The target was the probable chemoreceptor glutamine deamidase CheD from Moorella thermoacetica. Its binding site was a largely helical surface with adjoining loops, where hydrophobic side chains lay among charged ones. The binder was a nanobody, and residues are numbered sequentially along each chain.

Target sequence: MEAIIKPQEVKVGIAEWQVLRAPGRLITLGLGSCVGIALYDSLNRMGGLAHIMLPDSSQFQDRSNRAKFADLAILDLVAALIGRGARRGRLVAKIAGGAQMFTSGDRHLSLLNIGQRNAAMVRQTLQELAIPLVAEDTGGNYGRTMIFDLESGDVLIRTIGRPLKVI

Starting nanobody: EVQLLESGGGEVQPGGSLRLSCAASGFTISSSLMSWYRQAPGKQREWVSVITKRGNTSYAESVKGRFTISRDNAKNTLYLQMSSLRAEDTAVYYCAKLIGGAAGFDREDDYYWGQGTLVTVKP

Initially, the nanobody's CDR2 lay against target Leu72 and Leu75, with polar contacts to target Asp56, Arg66, Asp71, Asp76 and Glu128. Framework residue Trp47 covered target Ala79 and Ile82, CDR1 met target Leu129, and CDR3 reached target Arg88, Ala130 and Pro132. All structures and changes in binding described here were computed, not measured. Each mutant was built on, and compared with, the best design so far, termed the incumbent.

## Mutant 1

L33K, T52N and E108D altered all three binding loops. Leu33 had rested on target Leu129, Thr52 had touched target Leu75 and hydrogen-bonded to Glu128, and Glu108 had grazed target Arg87. The mutant greatly underperformed the starting design in silico and could not be placed reliably. A charge beside a hydrophobic leucine may have contributed.

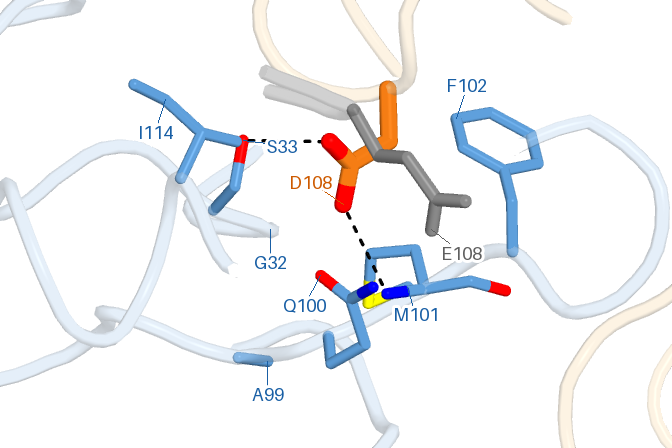
E108D near target Gln100, Met101 and Phe102, with the old binder overlaid on the new pose (old side chain gray, new orange, target blue). The close-ups each come from a single predicted structure, whose polar contacts are dashed; the text counts only contacts that most of the models share.

## Mutant 2

N56L replaced a CDR2 asparagine that hydrogen-bonded to target Asp71 and lay against Leu72. In CDR3, G104L and E108Y changed residues that skimmed target Gly89 and Arg90, and Arg87, respectively. This combination underperformed in silico, and its pose was uncertain. Leucine's inability to keep the side-chain hydrogen bond was one possible cause.

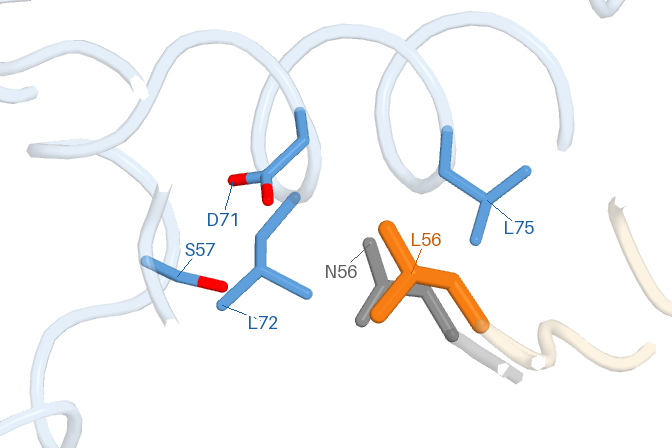
N56L with target Asp71, Leu72 and Leu75.

## Mutant 3

L33N made the CDR1 contact with target Leu129 polar, while G101I enlarged a CDR3 glycine that brushed target Ala130. The pair underperformed computationally, giving no dependable complex. Either lost hydrophobic contact or reduced loop flexibility could have been responsible.

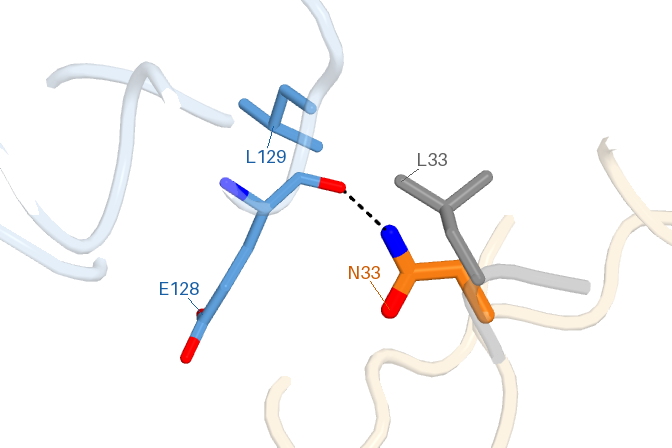
L33N beside target Glu128 and Leu129.

## Mutant 4

R54H replaced the CDR2 arginine that formed a salt bridge with target Asp56 and a backbone hydrogen bond to Glu128. F105Y and E108D altered marginal contacts with target Gly89 and Arg87. The predicted underperformance was large, and the pose unresolved. Histidine, shorter and mostly neutral, probably could not sustain the salt bridge.

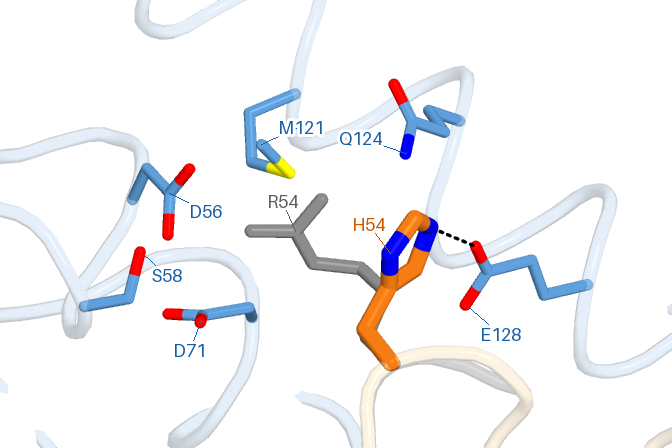
R54H with target Asp56, Asp71 and Glu128.

## Mutant 5

S58Y enlarged a CDR2 serine that touched target Leu75 and hydrogen-bonded to Asp76. D110N and Y111D replaced the residues holding target Arg88 by a salt bridge and a hydrogen bond. In silico, the mutant underperformed severely. No trustworthy pose emerged, although crowding near target Leu75 and disrupted arginine contacts were both plausible.

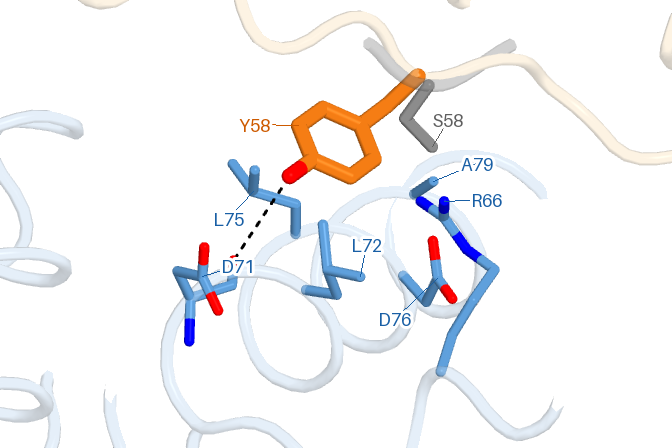
S58Y with target Leu75, Asp76 and Ala79.

## Mutant 6

L33K and S58R introduced positive charges where the binder had met target Leu129, Leu75 and Asp76, and E108Q neutralized a faint contact with target Arg87. This mutant underperformed by a wide margin in silico, without a settled pose. Long, charged side chains may have been poorly suited to the two leucines.

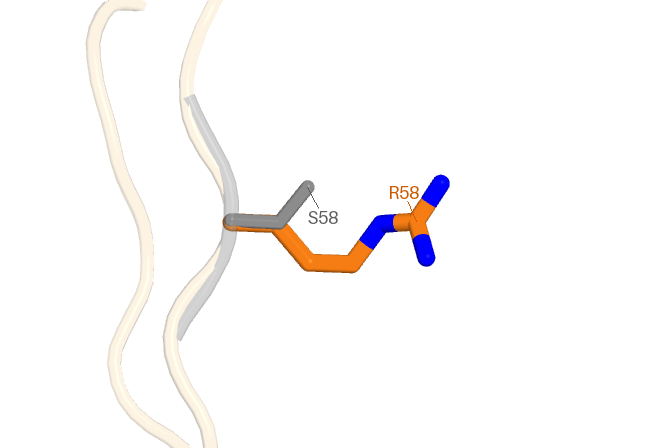
S58R with the old binder overlaid on the new pose and no target residue near enough to draw.

## Mutant 7

T52K and K53H changed neighboring CDR2 residues that both engaged target Glu128, the first also touching Leu75. G104F added a ring near target Gly89 and Arg90. Heavy underperformance in silico followed, with no reliable structure to show which edit mattered.

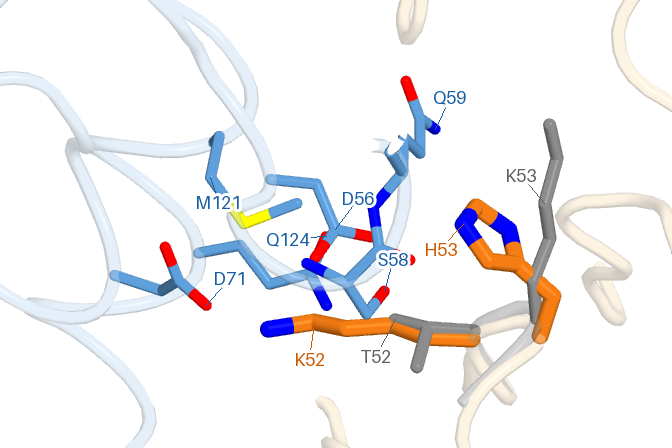
T52K and K53H near target Asp56, Asp71 and Gln124, with the old binder overlaid on the new pose.

## Mutant 8

L33Y placed an aromatic residue at the contact with target Leu129, and S58I replaced the serine facing target Leu75 and Asp76. Together they strongly underperformed in silico, leaving the binding geometry uncertain. The added bulk may have been hard to accommodate in this background.

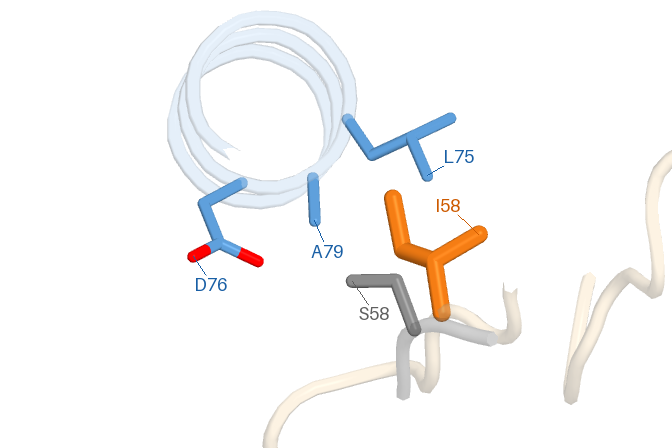
S58I with target Leu75, Asp76 and Ala79.

## Mutant 9

L98M changed a CDR3 leucine resting on target Ala130, while I29V in CDR1 and A102G in CDR3 affected residues without consistent contacts. The mutant outperformed the starting design in silico and became the incumbent. Met98 reached target Arg88 and Leu129 as well as Ala130, Gly102 grazed target Ala130, and Val29 stayed out of contact. Flexible methionine may have fitted this surface better, though its effect was not isolated.

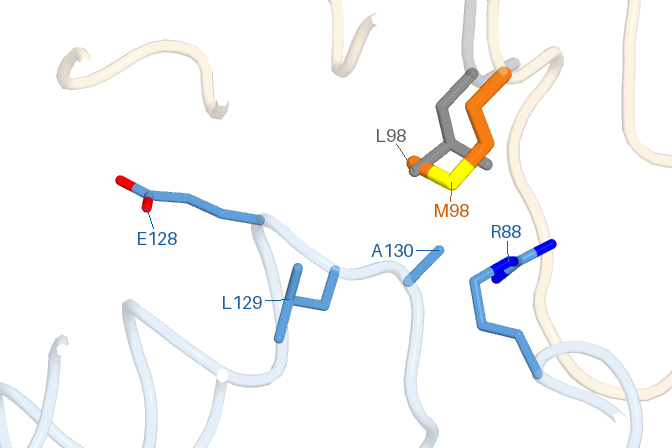
L98M with target Arg88, Leu129 and Ala130.

## Mutant 10

M98Y, G100W and A103H put three rings into CDR3. Met98 had spanned target Arg88, Leu129 and Ala130, Gly100 had no regular partner, and Ala103 had skimmed target Gly89. The result underperformed markedly in silico. In a shifted pose, Tyr98 lost target Leu129, Trp100 met target Ala130, and His103 met target Pro132. New contacts, including a salt bridge from binder Glu108 to target Arg87, apparently did not offset losses such as binder Tyr111's hydrogen bond to target Arg88.

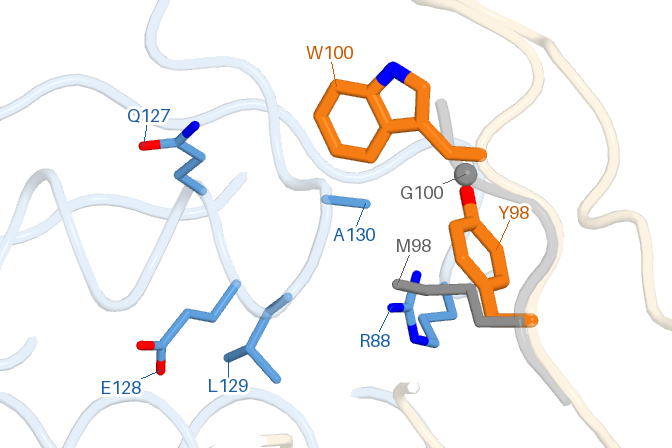
M98Y and G100W with target Arg88, Leu129 and Ala130.

## Mutant 11

T52Y, M98Y and D110Y introduced three tyrosines. Thr52 had touched target Leu75 and Met98 the patch around target Leu129, whereas Asp110 had no stable contact in the incumbent. The mutant substantially underperformed in silico and lacked a credible pose, perhaps because the rings crowded existing contacts.

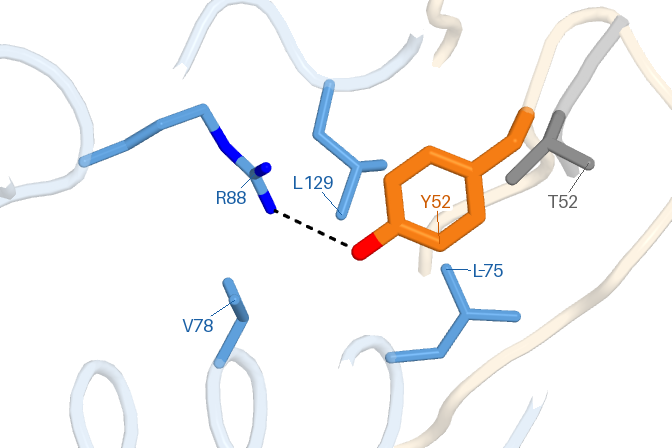
T52Y with target Leu75, Val78 and Leu129.

## Mutant 12

S58A removed the hydroxyl bonded to target Asp76, G102A restored alanine beside target Ala130, and D110N neutralized an unengaged aspartate. The combination underperformed in silico. Ala58 kept target Leu75, but binder Val50 lost it, while binder Phe105 gained target Arg88 and Ala130. These mixed changes did not identify a cause.

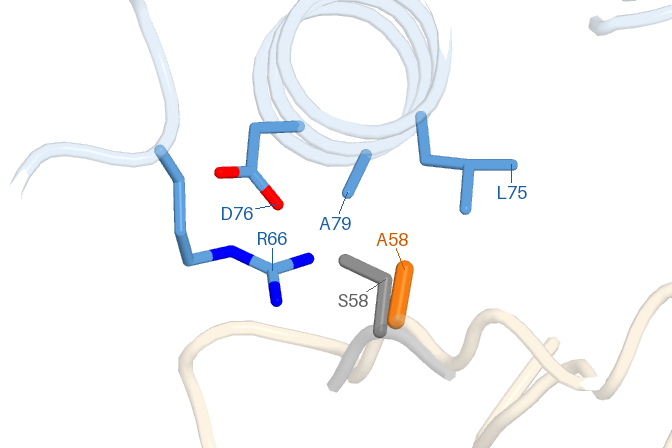
S58A with target Leu75 and Asp76.

## Mutant 13

L33Y and S58I revisited the contacts with target Leu129, Leu75 and Asp76, now alongside A103T near target Gly89. The mutant roughly matched the incumbent in silico and was not retained. The pose moved: Tyr33 added a hydrogen bond to target Glu128, Ile58 kept only target Leu75, and Thr103 met target Arg88 and Leu129. Binder Phe105 reached target Leu75 and Val78 as some framework contacts disappeared. The contrast with mutant 8 suggested that tolerance of the shared edits depended on the surrounding sequence.

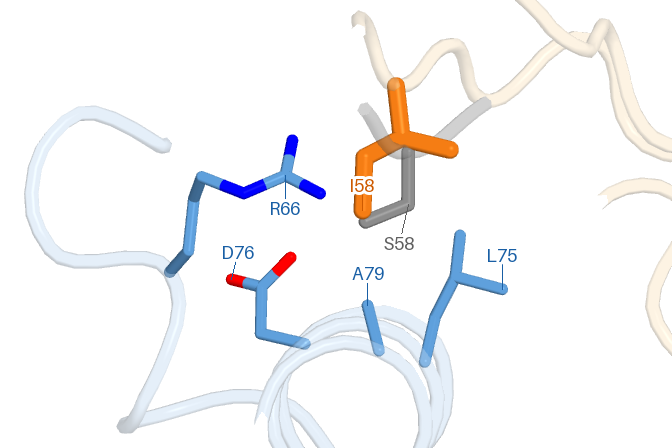
S58I with target Arg66, Leu75 and Asp76.

## Mutant 14

S58A, at the serine touching target Leu75 and Asp76, was combined with A103T and R107N, at CDR3 residues grazing target Gly89 and Arg87. This set outperformed the incumbent in silico, and all three edits were carried forward. Ala58 retained target Leu75, while Thr103 and Asn107 made only glancing contacts around target Gly89. The contacts did not explain the gain, but the hydrogen bond to target Asp76 appeared dispensable.

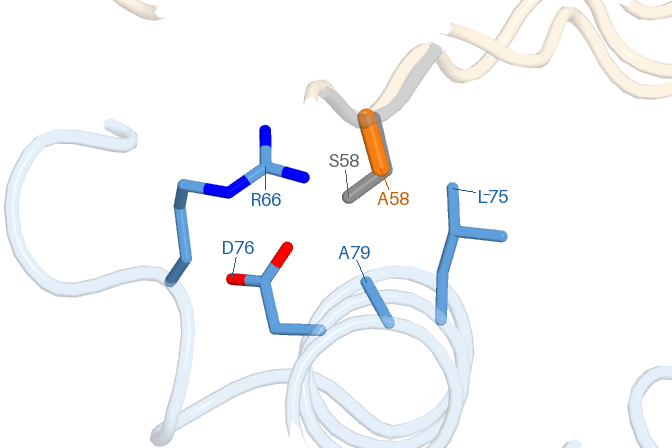
S58A with target Leu75, Asp76 and Ala79.

## Mutant 15

K53M and T57H changed CDR2 residues whose backbones bonded to target Glu128 and Arg66. G104Y replaced a glycine lightly touching target Gly89, Arg90 and Val92. In silico, the mutant underperformed. Both backbone bonds survived, and Tyr104 packed broadly, hydrogen-bonding to the target backbone at Arg90, Ala130 and Ile131. However, binder Leu33, Ala58 and Met98 lost target Leu129, Leu75 and Arg88, respectively, suggesting that peripheral contacts had come at the expense of central ones.

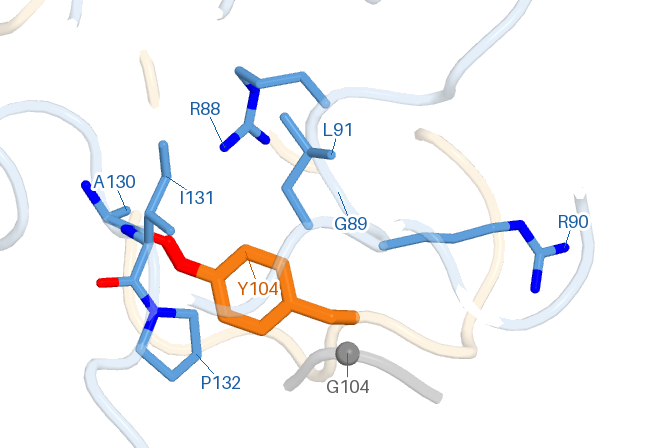
G104Y with target Gly89, Arg90, Ala130 and Ile131.

## Mutant 16

N56W, G102R and Y111Q each replaced a hydrogen-bonding residue, the respective target partners being Asp71, the Ala130 backbone and Arg88. The mutant underperformed sharply in silico, and its placement was unreliable. As in mutant 2, losing the small polar side chain of binder Asn56 may have contributed.

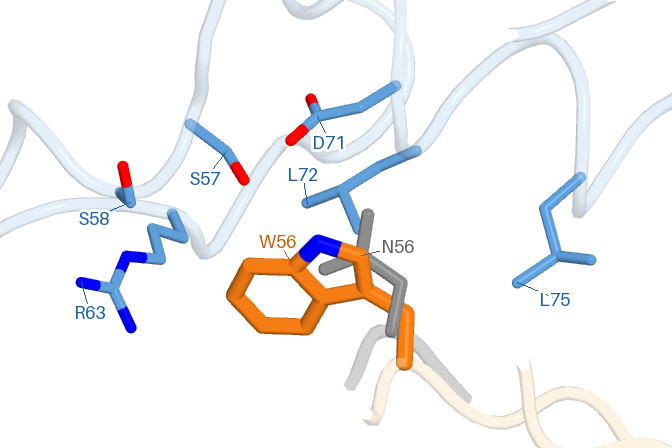
N56W with target Asp71, Leu72 and Leu75.

## Mutant 17

T103F replaced a CDR3 threonine that only brushed target Gly89, Val92 and Pro132, and D109S changed a residue with no persistent contact. The pair far outperformed the incumbent in silico and was adopted. In a shifted pose, Phe103 lay against target Leu75, Val78, Ala79, Ile82 and Leu129, while Ser109 remained unengaged. Binder Asp106 gained a salt bridge to target Arg88 and a hydrogen bond to its backbone. Burial of the ring in this hydrophobic patch probably helped outweigh contacts lost by binder Leu33, Met98 and Tyr111, although the edits were not tested separately.

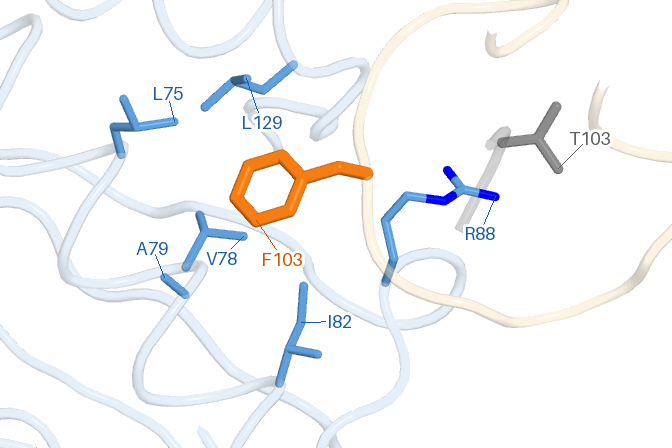
T103F with target Leu75, Val78, Ala79, Ile82 and Leu129, the old binder overlaid on the new pose.

## Mutant 18

A58F enlarged the alanine on target Leu75, and F103Y added a hydroxyl to the ring covering the adjoining hydrophobic patch. The mutant underperformed drastically in silico, with no well-defined pose. Crowding at binder position 58, the cost of burying a hydroxyl, or both could have accounted for this.

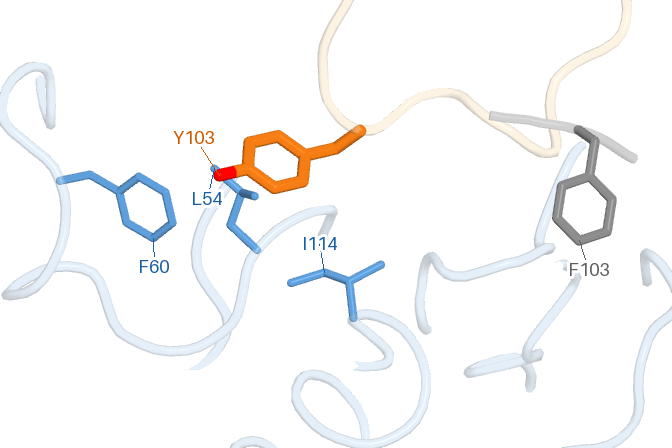
F103Y near target Leu54, Phe60 and Ile114, with the old binder overlaid on the new pose.

## Mutant 19

F103T withdrew the ring from the hydrophobic patch, and D106N neutralized the aspartate paired with target Arg88. A large underperformance resulted in silico. The pose shifted, leaving Thr103 merely skimming target Gly89 and Pro132, and Asn106 grazing target Arg87. Renewed packing by binder Leu33 and Trp47 seemingly could not replace the ring and salt bridge together.

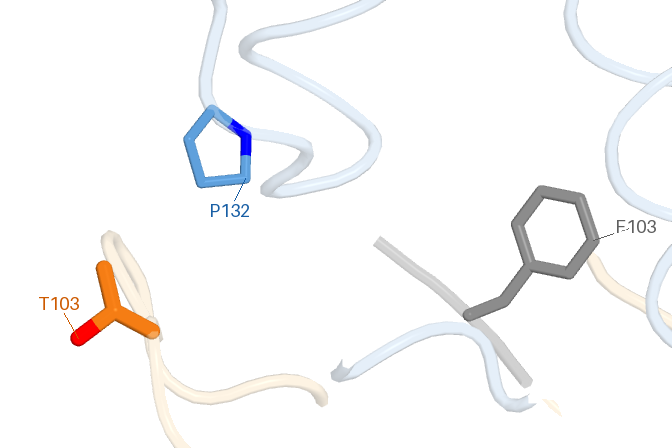
F103T near target Pro132, with the old binder overlaid on the new pose.

## The resulting design

Mutant 17 was the best design overall. It carried I29V, S58A, L98M, A102G, A103F, R107N and D109S, far outperformed the starting nanobody in silico, and had a confidently predicted interface.

Final nanobody: EVQLLESGGGEVQPGGSLRLSCAASGFTVSSSLMSWYRQAPGKQREWVSVITKRGNTAYAESVKGRFTISRDNAKNTLYLQMSSLRAEDTAVYYCAKMIGGGFGFDNESDYYWGQGTLVTVKP

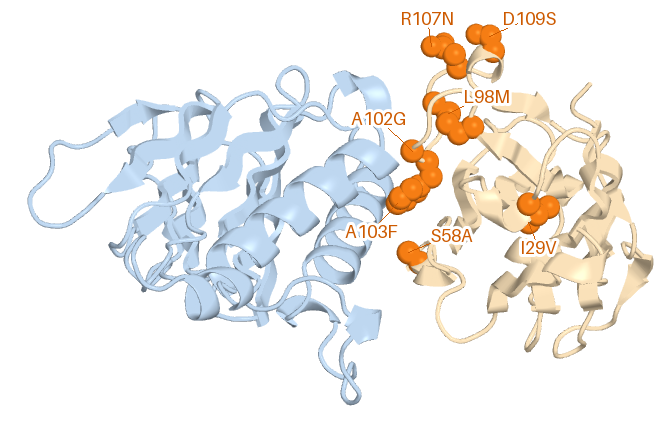
The final complex, with the target pale blue, the binder pale orange and side chains differing from the start shown as orange spheres.

The predictions favored a binder that covered CheD's hydrophobic patch and paired with the charges around it. In CDR3, this meant a nonpolar aromatic ring at position 103 against target Leu75, Val78, Ala79, Ile82 and Leu129. Beside it, target Arg88 received flexible packing from binder Met98 and salt bridges from binder Asp106 and Asp110. Framework Trp47 added cover over target Ala79.

In CDR2, the favored arrangement placed small residues, Thr52 and Ala58, on target Leu75. It also kept positively charged Arg54 for target Asp56, the Asn56 amide for target Asp71, and a backbone hydrogen bond from position 57 to target Arg66.

Because edits were always combined, individual preferences remained inferences. The predictions nevertheless argued against aromatic or long charged residues at binder positions 52 and 58, hydrophobic replacements at 56, more polar residues in place of Phe103, and bulky CDR3 additions that gained peripheral contacts while loosening the center of the interface.